# Mutants of a minibinder against a putative dihydroxyacetone kinase regulator

A largely helical site that mixes nonpolar and charged side chains poses a chemical problem: a binder must cover the oily surface without leaving buried polar groups unpaired. Here the site belonged to a putative dihydroxyacetone kinase regulator from Bacillota, and the binder was a 63-residue miniprotein.

Target sequence: MSDSLITKRALANALKELMTEYPLNKITVGDIVERCNMNRKSFYYHFKDKYDLVNWIYYTEFVANFKEELIDSEWDFIEDICVFFYKNKAFYRNALQITGQNSFYEYFGEVLSPFILIYFESIFEESKNRNFYVTFFTDAFRTSISRWLLEGAKIPPEEFVGLIKSAVTGAAVKIVKELEQSIL

Starting binder sequence: SKDELVSASLILMAMLDFDAFRYFFKLYKENGKKLTKEQKAEMVARFKENYRENAAEYGFDLD

A model of the two together, with the target as the first chain:
């Protein structure tokens, strides 16, 4: 393990500990470096701000380990996200309370968008509305998952994903019935 | 419109049954962005066969 990675992990562990005690908006870079016996120079050498560190934690613990070739269904990725958040809910519930540029809420959307594009790309053959559809569905999943987590993730992740699936199924039932009626 | 229903059905199929989507989307492209009446009926039948139990579990009736 490189000296840089050792430092980044020490800063990450310090932030994780602080986030069990305080809301993210009350935690300073000073608090983080004091917790792990480092200085502000060491922090800023690796990260722009505390939000950059939060996003790095998510990247290294989930995004980097995701194996795209192991997806068997269109819902596996969404379920994997929800399971990961549930397993780590105290940290991510805290992180999601802050929105805006560079926030984890924004970064989470940036992680979702490529997967939404993959599943809808062949449907959006014209491409002229592709960005709108990707944004629309990205926002829907991000908002629904974030709300579930912010409310305490009171239902298990598999059940929560099942509720999303039921909404899609209901829309499908309505459309299929209309298509059937249109056949002469 | 009937063309909009086919497009909507393909979108929902991509989310729920990607193998069926690939099959019907290939036909759709080959027919100049349309499905025949027989192909539409086949798509409806495929969805009912594969999703009747799932829909019922969620409180929806496909019949």
């Amino acid at each position: 393990m490189s000296d840089s990675l050792i430092t980044k992990r020490a800063l990450a562990n310090a932030l994780k500990e602080l986030m069990t005690e305080y809301p993210l908006n009350k935690i300073t870079v000073g608090d983080i470096v004091e917790r792990c016996n480092m200085n502000r120079k060491s922090f800023y050498y690796h990260f722009k701000d505390k939000y950059d560190l939060v996003n790095w934690i998510y990247y290294t613990e989930f995004v980097a380990n995701f194996k795209e070739e192991l997806i068997d269904s269109e819902w596996d990725f969404i379920e994997d996200i929800c399971v990961f958040f549930y397993k780590n809910k105290a940290f991510y519930r805290n992180a999601l309370q802050i929105t805006g540029q560079n926030s984890f809420y924004e970064y989470f959307g940036e992680v979702l968008s490529p997967f939404i594009l993959i599943y809808f790309e062949s449907i959006f053959e014209e491409s002229k509305n592709r960005n709108f559809y990707v944004t629309f569905f990205t926002d829907a999943f991000r908002t629904s998952i974030s709300r579930w987590l912010l409310e305490g993730a009171k239902i298990p992740p598999e059940e929560f994903v099942g509720l999303i699936k039921s909404a899609v199924t209901g829309a499908a039932v309505k459309i299929v019935k209309e298509l059937e009626q249109s056949i002469l | 419109s009937k063309d909009e229903l086919v497009s909507a059905s393909l979108i929902l199929m991509a989310m729920l049954d990607f193998d069926a989507f690939r099959y019907f989307f290939k036909l759709y492209k080959e027919n100049g962005k349309k499905l025949t009446k027989e192909q539409k009926a086949e798509m409806v039948a495929r969805f009912k066969e594969n999703y009747r139990e799932n829909a019922a579990e969620y409180g929806f009736d496909l019949d």

All structures and binding outcomes were computed, and none was checked by experiment. Each mutant was made from, and compared with, the incumbent, the best design up to that point.

1. Binder Asp61, in a loop, was mutated to His. Its contacts were unknown because the starting design could not be placed reliably on the target. Following this mutation, predicted binding was essentially unaltered. The placement remained uncertain, and the starting design was kept.

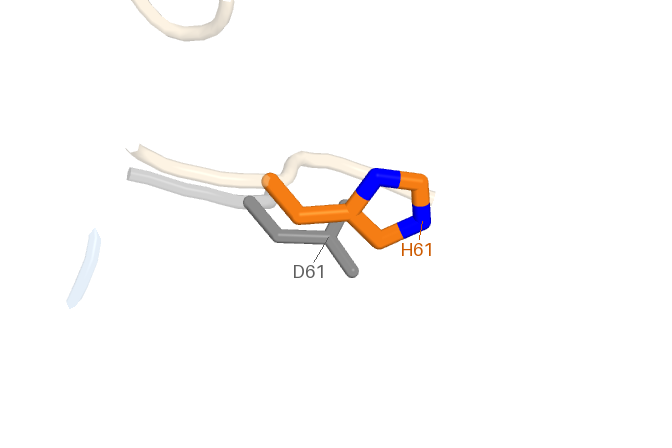
Asp61 to His, with the old side chain gray and the new one orange; target residues, blue in other close-ups, are too distant to appear. Throughout, dashed lines are the polar contacts of just the one model drawn; the text goes by what most predictions agree on, which may be fewer bonds.

2. Binder Ser7, in helix 1 and likewise without assignable contacts, was mutated to Phe. With this mutation made, binding was predicted to be better. The binder now adopted a credible position, with Phe7 against target Ile123, suggesting that the ring supplied a hydrophobic anchor. This mutant became the incumbent.

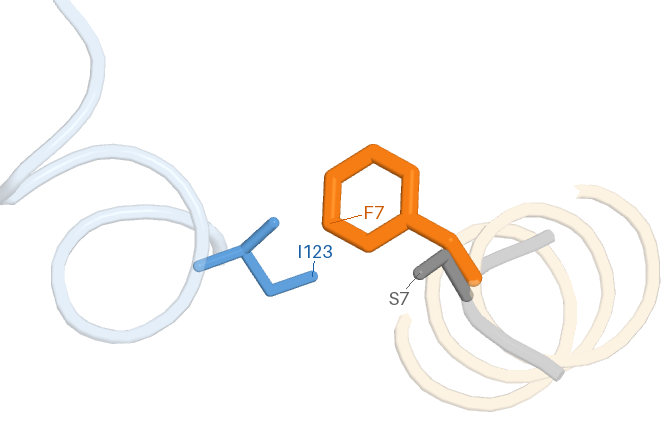
Ser7 to Phe, with target Ile123.

3. Binder Asp17 to Lys was combined with Phe47 to Tyr. Loop residue Asp17 had formed a backbone hydrogen bond to target Glu74, despite their like charges, while Phe47 in helix 3 had covered target Ala172, Val173 and Val176. Introducing both gave a steep decline in predicted binding, and the complex could no longer be modelled reliably. A hydroxyl on that nonpolar patch may have been costly, but neither mutation was tested alone. Both were discarded.

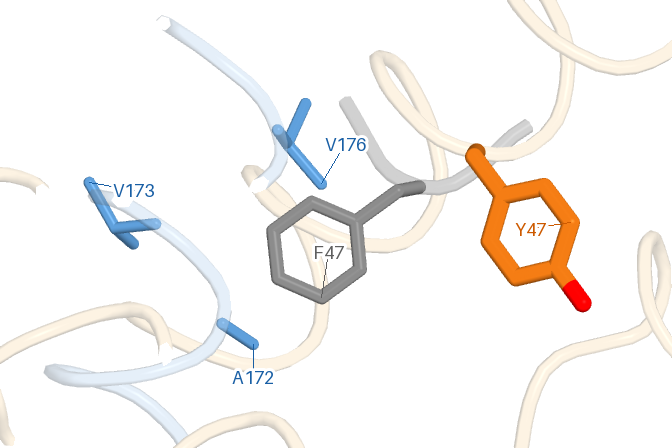
Phe47 to Tyr, overlaid on the earlier design's pose, with target Ala172, Val173 and Val176.

4. Binder Phe18, in helix 2, was mutated to Gln. It had touched target Glu74 and Tyr119, with a backbone hydrogen bond to the former. Modelled binding, given this mutation, stayed about level. Gln18 kept the Glu74 contacts but left Tyr119, implying that the ring had contributed little. The incumbent stood.

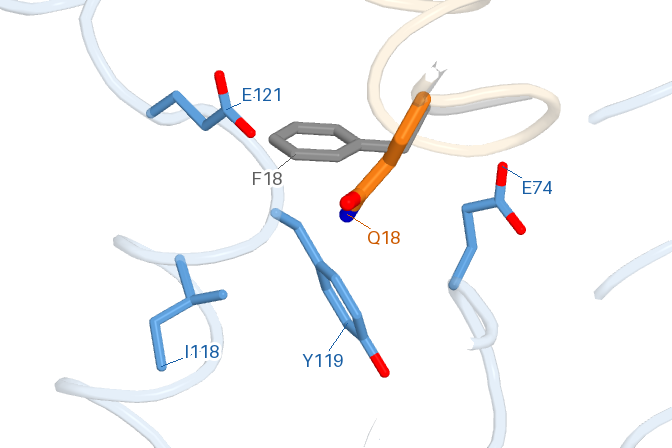
Phe18 to Gln, with target Glu74, Ile118, Tyr119 and Glu121.

5. Binder Lys2 to Ser was paired with Phe18 to Arg. Lys2, in helix 1, had hydrogen-bonded to the backbone of target Ser182, and Phe18 lay against target Glu74 and Tyr119. With both adopted, the target was predicted to be held more tightly. Ser2 only grazed the target, while Arg18 kept the old contacts and added a hydrogen bond to the Tyr119 backbone. Helix 1 also rearranged its contacts around target Phe120, Ile123 and Phe124. Neither mutation could be credited alone, and both were carried forward.

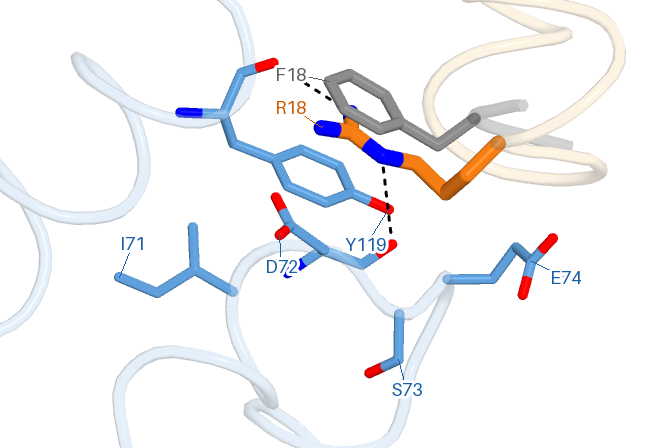
Phe18 to Arg, with target Asp72, Glu74 and Tyr119.

6. Binder Ala41 to Thr and Lys48 to Ile were made in helix 3. Ala41 had brushed target Ile183, and Lys48 had formed a salt bridge with target Glu180. The sequence containing both bound far more loosely in the prediction. Thr41 remained marginal, and Ile48 had no lasting partner. The lost salt bridge was the likelier cause, although two β-branched residues could also have destabilized the helix. The pair was rejected.

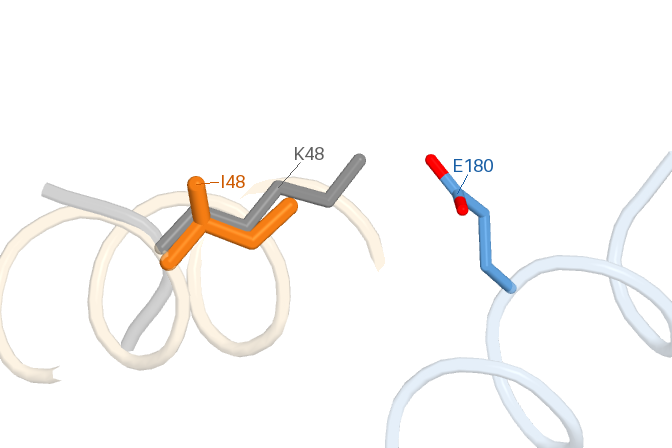
Lys48 to Ile, with target Glu180.

7. Binder Phe60, a loop residue resting on target Gly170 and Val173, was mutated to Trp. Following this mutation, computed binding was about the same. Trp60 hydrogen-bonded to target Ser166 and touched Thr169 and Gly170, while binder Tyr51 gained contacts and Tyr58 left target Thr169. Gains and losses apparently balanced, and Phe60 stayed.

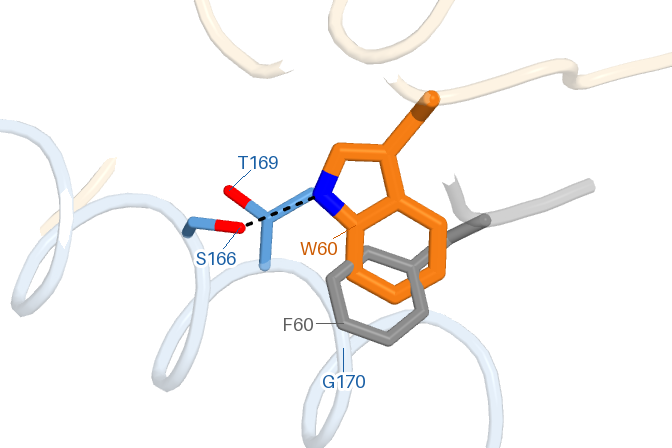
Phe60 to Trp, with the old binder overlaid on the new pose beside target Ser166, Thr169 and Gly170.

8. Binder Ile11, which met target Phe124 from helix 1, was mutated to Met. With this mutation made, binding was expected to be comparable. Met11 still reached Phe124, suggesting that another nonpolar side chain of similar size could serve. Ile11 was retained.

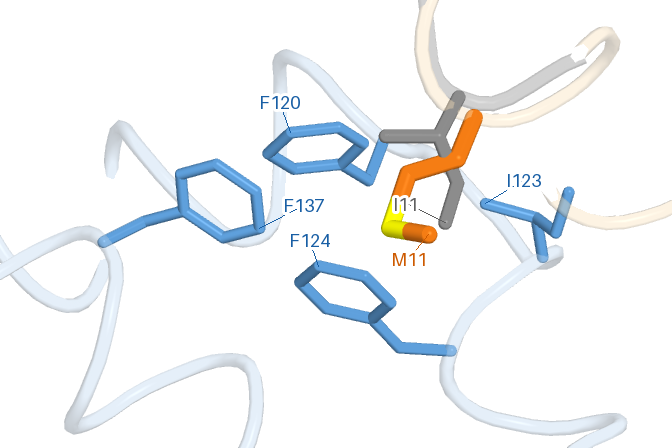
Ile11 to Met, with target Phe120, Ile123, Phe124 and Phe137.

9. Binder Lys33, a loop residue salt-bridged to target Glu126, was mutated to Thr. Introducing Thr gave no clear shift in predicted binding. Thr33 made no persistent contact, and the bridge from binder Arg22 to target Asp72 also disappeared. These ion pairs may have been worth little in competition with water. The incumbent remained.

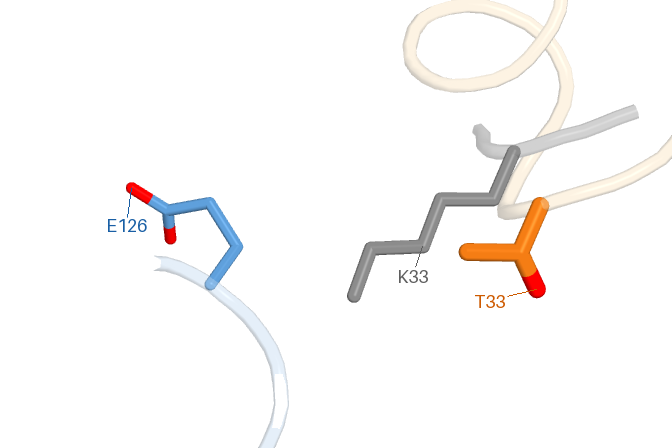
Lys33 to Thr, with target Glu126.

10. Binder Arg18, hydrogen-bonded to target Glu74 and Tyr119, was mutated to Pro. Predicted binding, given this mutation, stayed roughly level. Pro18 no longer engaged the target, so the Arg contacts seemed dispensable, and proline is often tolerated at the start of a helix. Arg18 was kept.

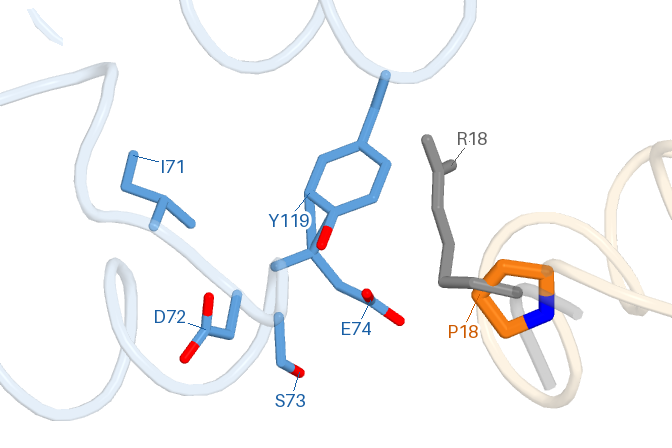
Arg18 to Pro, with target Asp72, Glu74 and Tyr119.

11. Binder Ala14, in helix 1, was mutated to Met. It had touched target Phe120 and made a backbone hydrogen bond to target Tyr119. With Met in place, the modelled target was held about as tightly. Met14 lay against both rings, but the hydrogen bond was absent and binder Arg18 lost its packing with Tyr119, which suggested an even trade. Ala14 stayed.

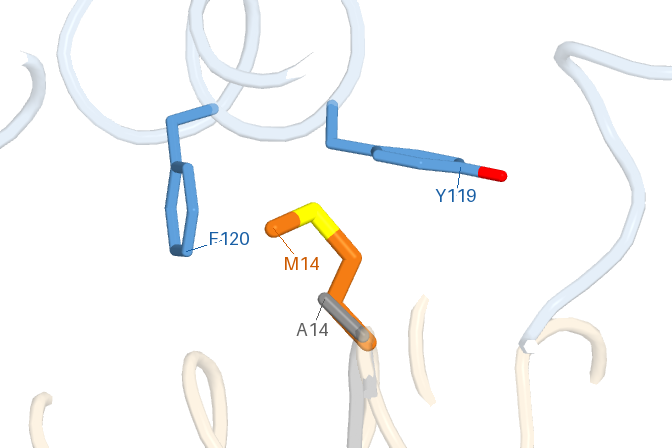
Ala14 to Met, with target Tyr119 and Phe120.

12. Binder Ile11, in contact with target Phe124, was mutated to Arg. The sequence containing Arg11 was predicted to bind far more loosely, and no dependable binding geometry emerged. Because Met had been tolerated, the probable cause was a bulky, charged group forced among the target's aromatic and aliphatic side chains. The mutant was discarded.

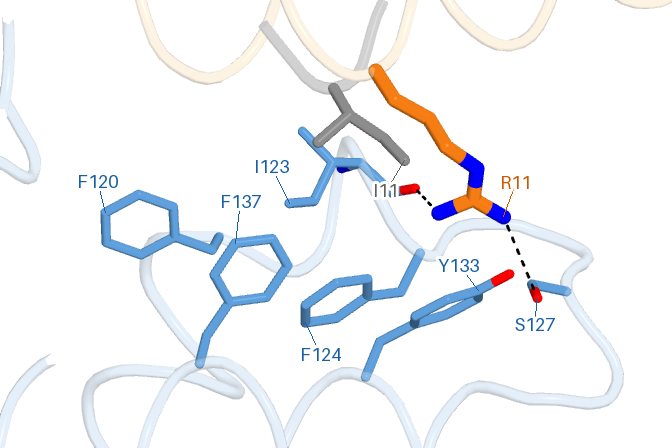
Ile11 to Arg, with target Phe120, Ile123, Phe124, Tyr133 and Phe137.

13. Binder Lys40, in helix 3, had lain along target Leu179 and Ile183 and was mutated to Tyr. Following this mutation, predicted binding was greatly reduced. The binder's position became too uncertain for contacts to explain the loss, though a rigid ring may not have fitted where the flexible lysine chain did. Lys40 was retained.

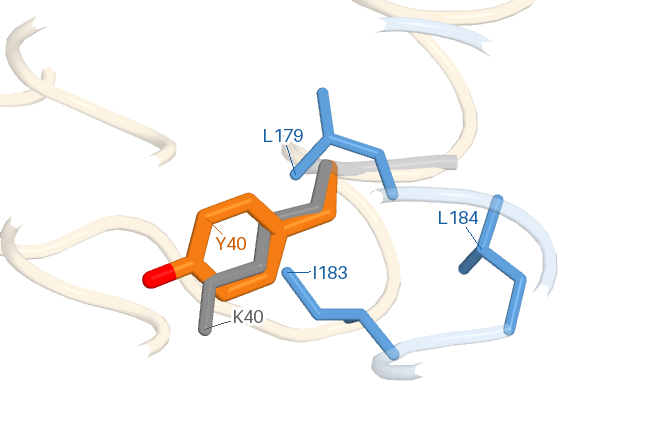
Lys40 to Tyr, with target Leu179, Ile183 and Leu184.

14. Binder Ser9, in helix 1, had only skimmed target Ile175 and Leu179 and was mutated to Leu. With this mutation made, binding was expected to be better. Leu9 settled against target Ala172, Ile175 and Val176, while binder Val6 reached target Leu179 and binder Phe47 regained target Val173. Leucine probably filled a nonpolar gap that the small, polar serine had left open. This mutant became the incumbent.

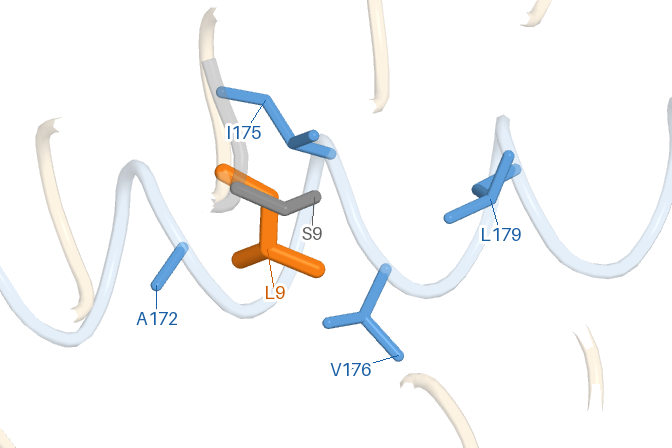
Ser9 to Leu, with target Ala172, Ile175, Val176 and Leu179.

15. Binder Arg18, still engaged with target Glu74 and Tyr119, was mutated to Lys. Introducing Lys gave an improvement in computed binding. Lys18 preserved those interactions, added contact with target Asp72 and Ser73, and formed a salt bridge with target Glu121. Since Arg had done no better than Pro, the placement of the charge probably mattered more than its presence. Lys18 was carried forward.

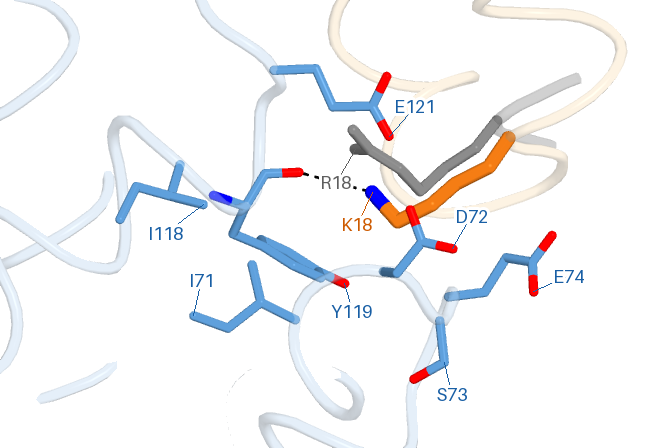
Arg18 to Lys, with target Asp72, Ser73, Glu74, Tyr119 and Glu121.

16. Binder Lys18 to Arg was combined with Tyr23 to Lys, both in helix 2. Lys18 had bridged to target Glu121, whereas Tyr23 had no consistent target partner. Predicted binding, given both mutations, dropped. Arg18 lacked the bridge and the contacts with target Asp72 and Ser73, and Lys23 stayed unengaged. The reversal at position 18 could account for the drop, in line with mutant 15, leaving the effect of Lys23 unresolved. The incumbent was kept.

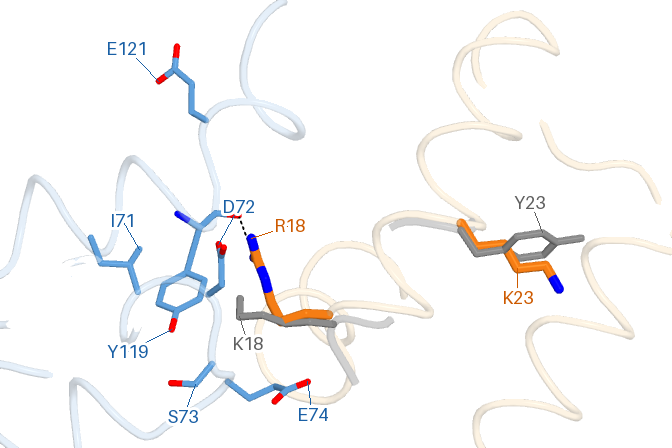
Lys18 to Arg and Tyr23 to Lys, with target Asp72, Ser73, Glu74, Tyr119 and Glu121.

Mutant 15 was the best design overall, with a confidently modelled interface and far better predicted binding than the start. Its net mutations were Lys2 to Ser, Ser7 to Phe, Ser9 to Leu and Phe18 to Lys.

Final binder sequence: SSDELVFALLILMAMLDKDAFRYFFKLYKENGKKLTKEQKAEMVARFKENYRENAAEYGFDLD

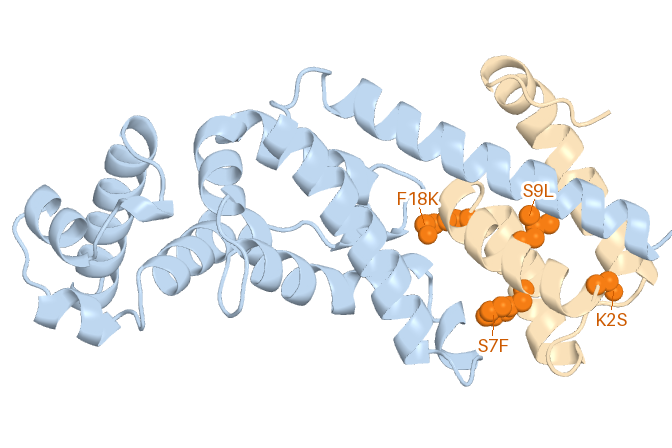
The final complex, with the target pale blue, the binder pale orange and the side chains that differ from the start as orange spheres.

The predictions favored a binder with a hydrophobic face on helix 1: an aromatic ring at position 7 against target Ile123, leucine at 9 against target Ala172 and Val176, and Ile or Met at 11 against target Phe124. Binder Leu12 and Met15 extended this face in the model, and Val44 and Phe47 added nonpolar contact from helix 3. Around this core, the favored design had lysine at 18, paired with target Glu121, at 40, along target Leu179 and Ile183, and at 48, paired with target Glu180, although Lys48 was never changed alone.

The predictions disfavored serine at binder positions 7 and 9, arginine at 11 and tyrosine at 40. They also disfavored Lys17 with Tyr47, and Thr41 with Ile48, tested only as pairs. Larger side chains at 14 or 60 brought no predicted benefit, whereas nonpolar bulk helped where it replaced a small polar residue facing the target's hydrophobic surface.